Biochemist: The target is a DUF3806 domain-containing protein from Marinagarivorans, possibly just one domain of it.

Target sequence: MLKTILPLSALLLALYTTDSHADETNNDVTLSELSWIDKKYFEKQRQVVDNLGRENFGTRLRHNKMDIALLQRILDGQHVTIYEVDKHRAIGIAFGDIYVAEKGWQWREYKDKQGRSHGVCLPKTEHCVFPISMFTRRLRVTTEHDVERVYQKGLDLMSGVGPKLPYSVPEEPEKPQKDYGKKRTIIVPYL

Starting minibinder: MDIADLSDEELLERKFATSKAISAYKRRHGNPDPDKDPEFGSLIELHRRYLAEIDRAMEEAARR

Predicted starting complex, target first:
């Protein structure tokens, strides 16, 4: 809804001035579990996408990376018009499920000062993508859609910001990441 | 009758039933323009109203 479209500011704050203080002032994001009505709505919307696949192609929603092809077929065949905003949300929910299945990210309610939205977030972090708005905004533009490319962009946005692995991650003591600033304008959603 | 008085389950049921009615209408009439087809426009608007109430219910659940 509101446009903390980017988890970017949280990342920059974490690297920048955070010296240690839990009671800080930061402009906090609250992540919580989806409510029961959110879960029911998502469940029914997944059924909508499954029905679209079955009715038009004899294909089931699989809730994993194979669904990229299904979503692409639904969009290419114009089985959802631009007036069917709620079905755009259904597409976005099915799209977000792919990140959950492939990467272990989690659907969360994401709240900040601008409002709330549904994000798919890296575990133990406040870094999220917002698959529903990624699609609903694009579907209103009538440009050609490339689901695989949008999926990859979400992976790219989240690369390098996950929690440290339990094993020693290759550190780069000689390569300070001061190049962050050079990509500051790029950290805006990649298009 | 009043959308605001529906339980969350009833609200979901009616919203998705309206979505099915929209799909059935499209199968019979193609993809009509809701600005030029008042019957279709009314279905789209009713659906939008149910969706707005679902969004409100989700927002209220989040405030708890």
């Amino acid at each position: 809804m509101l446009k903390t479209i980017l988890p970017l500011s949280a990342l920059l704050l974490a690297l920048y001035t955070t010296d240690s203080h839990a009671d800080e002032t930061n402009n906090d994001v609250t992540l919580s579990e989806l409510s029961w009505i959110d879960k029911k709505y998502f469940e029914k919307q997944r059924q909508v996408v499954d029905n679209l696949g079955r009715e038009n192609f004899g294909t089931r929603l699989r809730h994993n990376k194979m669904d990229i092809a299904l979503l692409q077929r639904i969009l290419d065949g114009q089985h959802v018009t631009i007036y069917e905003v709620d079905k755009h949300r259904a597409i976005g929910i099915a799209f977000g499920d792919i990140y959950v299945a492939e990467k272990g990210w989690q659907w969360r309610e994401y709240k900040d000062k601008q409002g709330r939205s549904h994000g798919v977030c890296l575990p133990k972090t406040e870094h999220c993508v917002f698959p529903i708005s990624m699609f609903t905004r694009r579907l209103r533009v009538t440009t050609e859609h490339d689901v695989e490319r949008v999926y990859q962009k979400g992976l790219d946005l989240m690369s390098g910001v996950g929690p440290k692995l339990p094993y020693s991650v290759p550190e780069e003591p000689e390569k300070p990441q001061k190049d962050y600033g050079k990509k500051r304008t790029i950290i805006v959603p990649y298009l | 009758m009043d959308i605001a008085d529906l339980s969350d389950e009833e609200l979901l049921e009616r919203k998705f039933a309206t979505s099915k009615a929209i799909s059935a209408y499209k199968r019979r009439h193609g993809n009509p323009d809701p600005d030029k087809d008042p019957e279709f426009g009314s279905l789209i608007e009713l659906h939008r109203r149910y969706l707005a109430e679902i969004d409100r219910a989700m927002e209220e659940a989040a405030r708890r």

Where does the binder sit?

Structural biologist: Its two helices cover the target's helical residues Trp36 to Val48 and Asp86 to Arg89, reaching Lys111 and Arg116 on nearby strands. Every structure and binding outcome here is a computer prediction, not a measurement.

Biochemist: The first trial is Ile54→Thr + Glu59→Asp + Ala62→Ser, in the binder's second helix. What do those residues touch?

Structural biologist: On the target, Ile54 packs against Tyr41, Glu59 pairs with Arg116, and Ala62's backbone hydrogen-bonds to Lys111. The variant ranks about the same, so the start remains the template. Thr54 loses Tyr41, but both polar links survive, and a new salt bridge from binder Glu9 to target Lys40 may compensate.

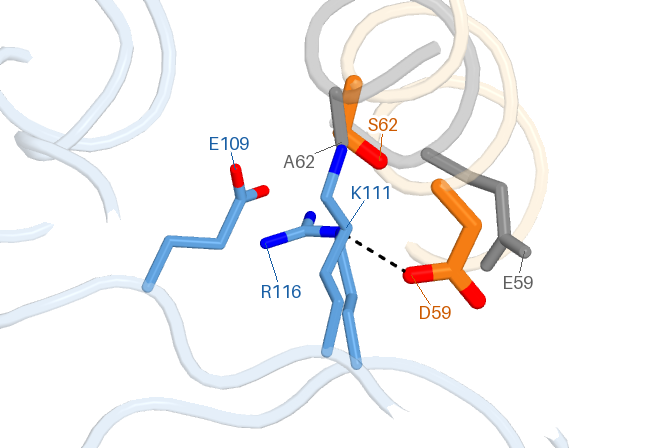
Ala62→Ser and Glu59→Asp near target Glu109, Lys111 and Arg116, with old side chains gray, new ones orange and target residues blue. In every panel, a dashed line is a polar contact in that particular model; only those that persist from model to model count as bonds in the text.

Biochemist: What about Glu9→Leu + Glu59→Ser?

Structural biologist: Glu9, in the first helix, grazes target Trp36, while Glu59 has its Arg116 bridge. Predicted affinity decreases sharply, and no reliable pose emerges. Unlike aspartate, serine cannot keep that charge pair, though either mutation could be responsible.

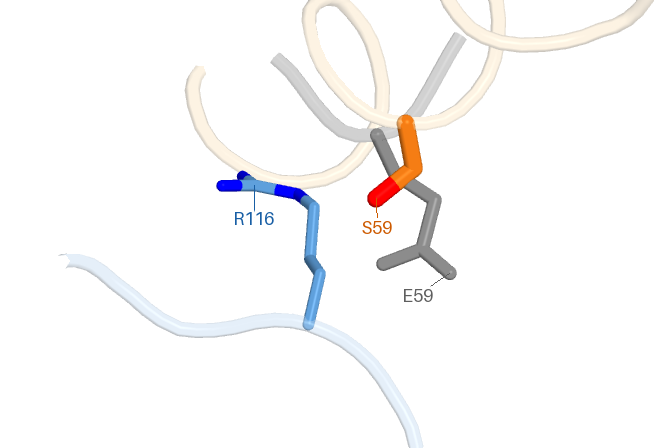
Glu59→Ser overlaid beside target Arg116.

Biochemist: And Lys26→His + Pro34→Gly + Met58→Lys?

Structural biologist: Lys26 pairs with target Glu84, loop residue Pro34 has no lasting contact, and Met58 rests on target Ile37, Asp38 and Tyr41. This ranks far worse, with no trustworthy placement. Putting charge into a largely hydrophobic patch, losing a salt bridge and loosening the loop could all contribute.

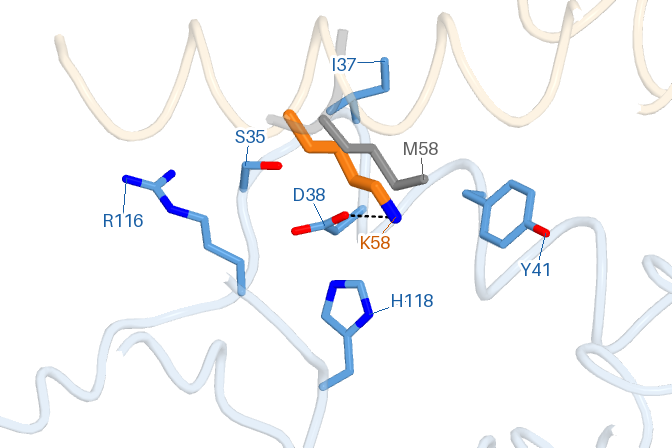
Met58→Lys among target Ile37, Asp38, Tyr41 and Arg116.

Biochemist: What happens with Glu9→Ala + Ala61→Leu + Arg63→Phe?

Structural biologist: All three lie at the rim, brushing target Trp36, Ser35 and Ile37, and Lys111, respectively. The modelled interaction gets much weaker and the pose is uncertain. Such light contacts don't explain the loss.

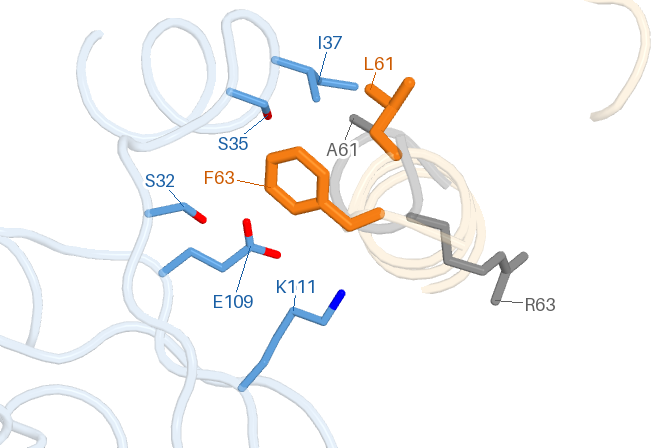
Arg63→Phe and Ala61→Leu overlaid near target Ser35, Ile37 and Lys111.

Biochemist: Next is Thr18→Val + Phe40→Tyr + Ala57→Arg.

Structural biologist: Only Ala57, in the second helix, reaches the target, just skimming Ile37. Predicted affinity increases, and this becomes the template. Arg57 packs against Ile37, plausibly through its long aliphatic stem, and binder Ala62 gains target Glu109. Val18 and Tyr40 make no steady target contact but might help the fold, so the credit cannot be assigned.

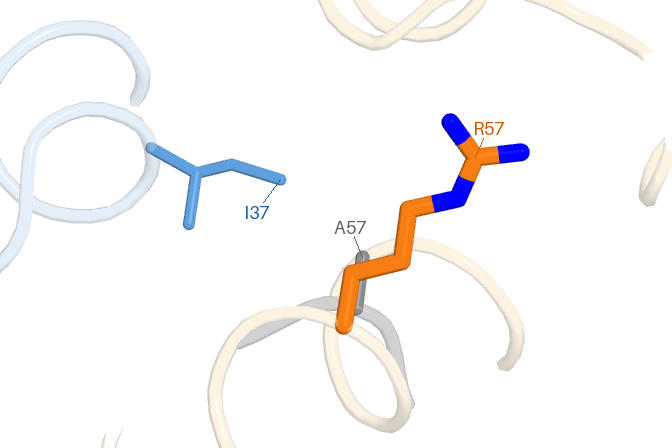
Ala57→Arg beside target Ile37.

Biochemist: How does Leu12→Phe + Phe16→Leu + Leu51→Asn fare?

Structural biologist: All three touch target Tyr41. Leu12 also meets Lys40, Phe16 meets Lys44, Gln45 and Val48, and Leu51 meets Asp86 and Arg89. The variant ranks far worse. The binder moves, placing Phe12 against target His127 and Met158, and Asn51 against Tyr110 and Phe130. Reshaping the hydrophobic center while adding a polar group probably spoils the original fit.

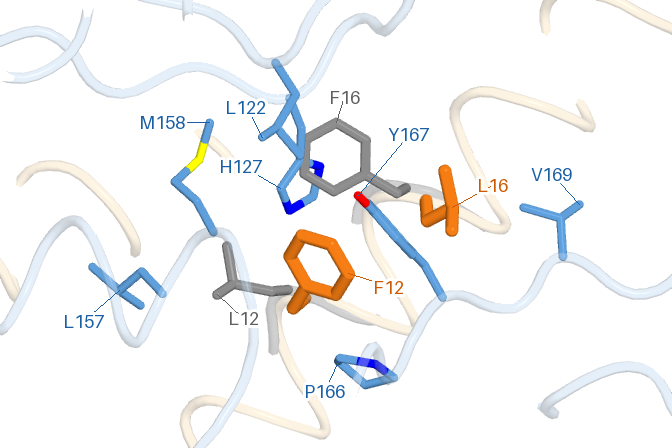
Leu12→Phe and Phe16→Leu overlaid near target His127, Leu157 and Met158.

Biochemist: And Ile54→Met + Arg63→Lys?

Structural biologist: In this template, Ile54 lightly touches target Ile37 and Tyr41, and Arg63 grazes Lys111. Predicted affinity decreases steeply, leaving no dependable pose. Since the smaller threonine was tolerated at 54, methionine's length may be the trouble, but the contacts don't establish that.

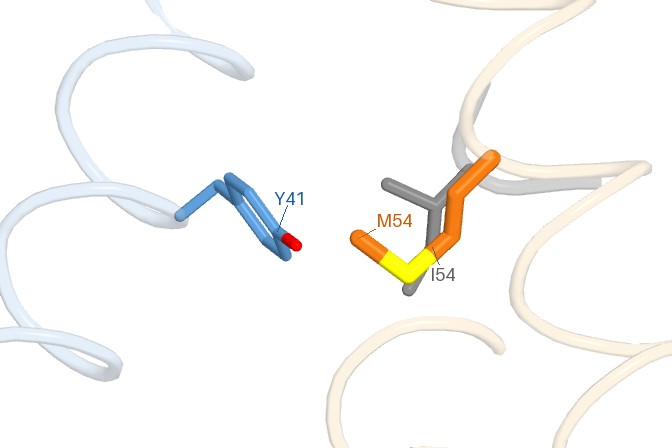
Ile54→Met beside target Tyr41.

Biochemist: What if it's Glu9→Arg + Arg63→Lys?

Structural biologist: The old residues only brush target Trp36 and Lys111. The modelled interaction gets weaker. The binder repositions, with Lys63 near the like charge of target Arg138. Reversing the charge at 9 might disfavor the original site, where target Lys40 is close.

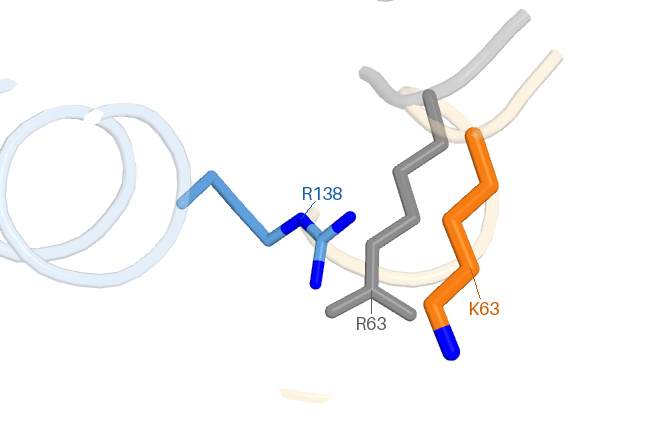
Arg63→Lys overlaid beside target Arg138.

Biochemist: Then comes Lys15→Gln + Lys20→Gln, in the first helix.

Structural biologist: Lys15 forms a salt bridge with target Asp86, while Lys20 has no stable partner. This ranks better and becomes the template. Gln15 hydrogen-bonds to target Gln45, Gln20 to Asn51, and binder Ser19 now bonds to Asp86 and Lys87, although some packing by binder Phe16 and Leu51 is lost. Neutral amides may suit this lysine-bearing surface better than extra positive charges.

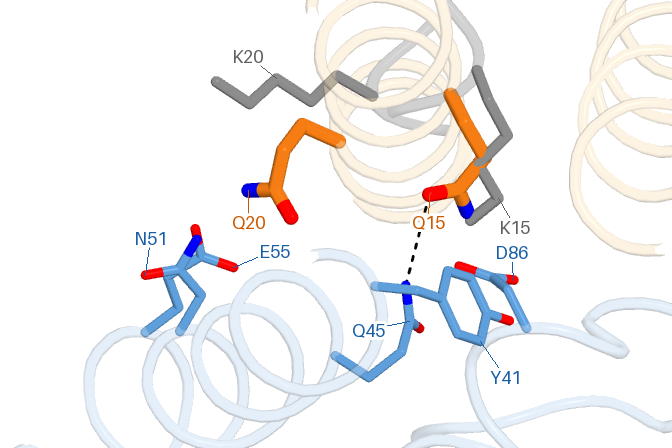
Lys15→Gln and Lys20→Gln near target Gln45, Asn51 and Asp86.

Biochemist: What does Phe16→Glu + Ser23→Leu do?

Structural biologist: Phe16 now lies against target Lys44, Gln47 and Val48, and Ser23 hydrogen-bonds to Lys87. Predicted affinity decreases greatly. The binder shifts, with Glu16 at target Met134 and Leu23 at Tyr110, Phe130 and Leu191. Removing both an aromatic anchor and a hydrogen-bonding hydroxyl likely undermines the original pose.

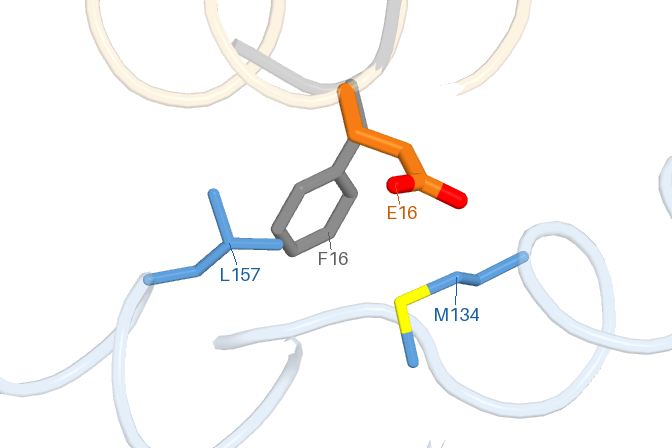
Phe16→Glu overlaid near target Met134 and Leu157.

Biochemist: And Glu13→Ala + Arg63→Lys?

Structural biologist: Glu13 pairs with target Lys44, and Arg63 still skims Lys111. The ranking is essentially unchanged, and the template stays. Neither new residue holds a target contact, so that bridge looks dispensable. Lys63 is tolerated here, which casts suspicion on its companion mutations in the earlier trials.

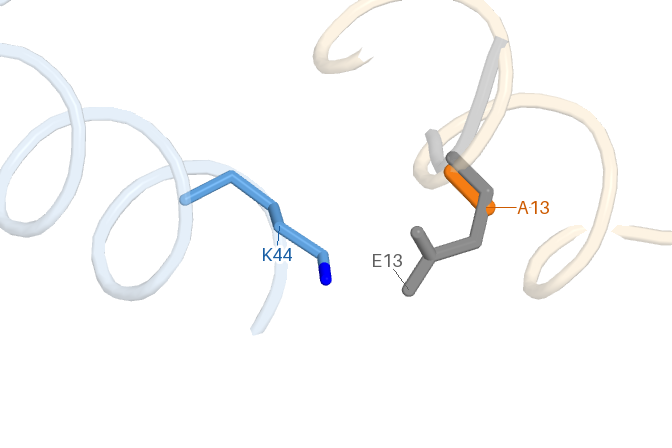
Glu13→Ala beside target Lys44.

Biochemist: How about Ser19→Gly + Asn31→Ile + Met58→Ile?

Structural biologist: On the target, Ser19 bonds to Asp86 and Lys87, the loop's Asn31 brushes Thr81, and Met58 covers Ile37, Asp38, Tyr41 and His118. The modelled interaction gets far weaker. Ile31 packs on Thr81, but Gly19 keeps only the backbone bond to Lys87, and Ile58 loses Tyr41 and His118. The missing hydroxyl and the shorter reach are both plausible causes.

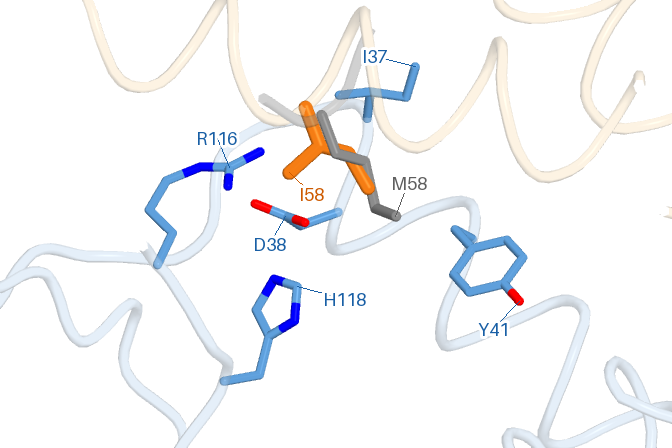
Met58→Ile among target Ile37, Asp38, Tyr41 and His118.

Biochemist: What about Glu9→Ile + Ser19→Glu?

Structural biologist: Glu9 grazes target Trp36, and Ser19 links Asp86 and Lys87. This ranks much worse. In a different pose, Glu19 pairs with target Arg137. A larger, acidic side chain would probably be repelled by Asp86 at the original site, though Ile9 may share the blame.

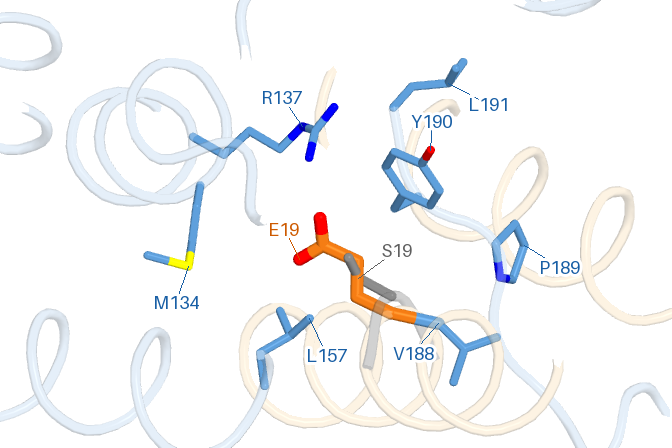
Ser19→Glu overlaid near target Met134, Arg137 and Tyr190.

Biochemist: And Arg57→Trp + Ala61→Leu?

Structural biologist: Arg57 packs against target Ile37, while Ala61 just reaches Ser35 and Ile37. Predicted affinity decreases markedly, with no convincing pose. Both variants carrying Leu61 fare poorly, suggesting crowding there, but neither isolates it.

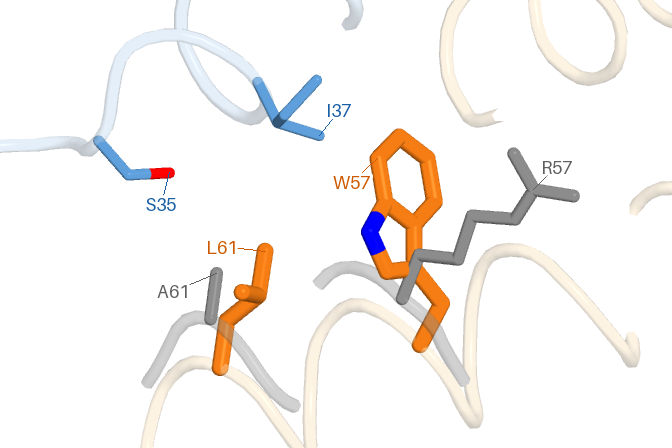
Arg57→Trp and Ala61→Leu near target Ser35 and Ile37.

Biochemist: What happens with Ile22→Leu + Asp55→Asn?

Structural biologist: Ile22 rests on target Glu84, and Asp55 pairs with Arg89. The modelled interaction holds about level, so the template is kept. Both new residues touch the target only lightly, and binder Lys26 trades its Glu84 bridge for contacts with target Gln78 to Val80. Neither salt bridge seems essential.

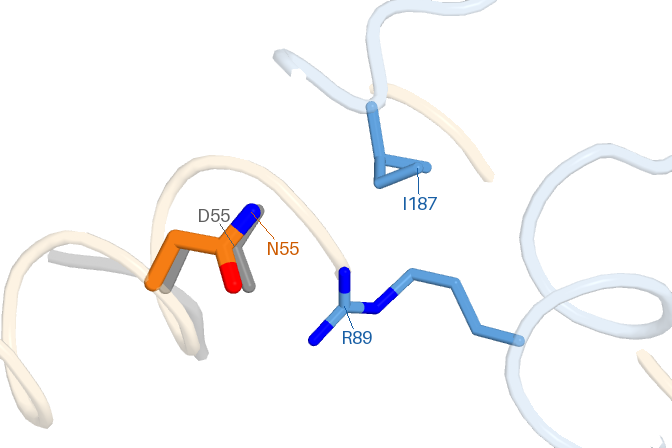
Asp55→Asn near target Arg89 and Ile187.

Biochemist: Which design comes out best overall?

Structural biologist: The one carrying Lys15→Gln + Thr18→Val + Lys20→Gln + Phe40→Tyr + Ala57→Arg. It ranks far better than the start, with a confidently predicted interface.

Final sequence: MDIADLSDEELLERQFAVSQAISAYKRRHGNPDPDKDPEYGSLIELHRRYLAEIDRRMEEAARR

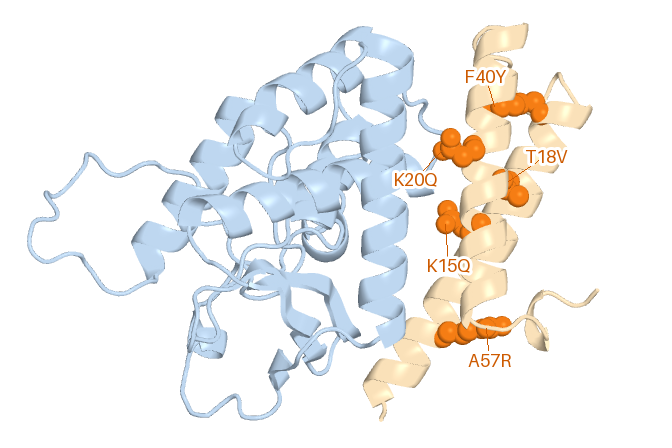
The final complex, with the target pale blue, the binder pale orange and side chains that differ from the start as orange spheres.

Biochemist: So what does this target want from a binder?

Structural biologist: The predictions favor a hydrophobic center: binder Leu12, Leu51 and Met58 around target Tyr41, Phe16 against Val48, and Arg57's long side chain over Ile37. Around it, they favor neutral hydrogen bonders: binder Gln15 and Gln20 for target Gln45 and Asn51, and small Ser19 and Ser23 at target Asp86 and Lys87. An acid at binder position 59 suits target Arg116, whereas the bridges from binder 13, 26 and 55 appear more negotiable.

They disfavor charged or polar replacements in the center, losing either serine, and bulk at binder position 61. Every variant replacing binder Glu9 also ranks worse, despite its slight contact. Because the mutations come in groups, each of these preferences remains an inference.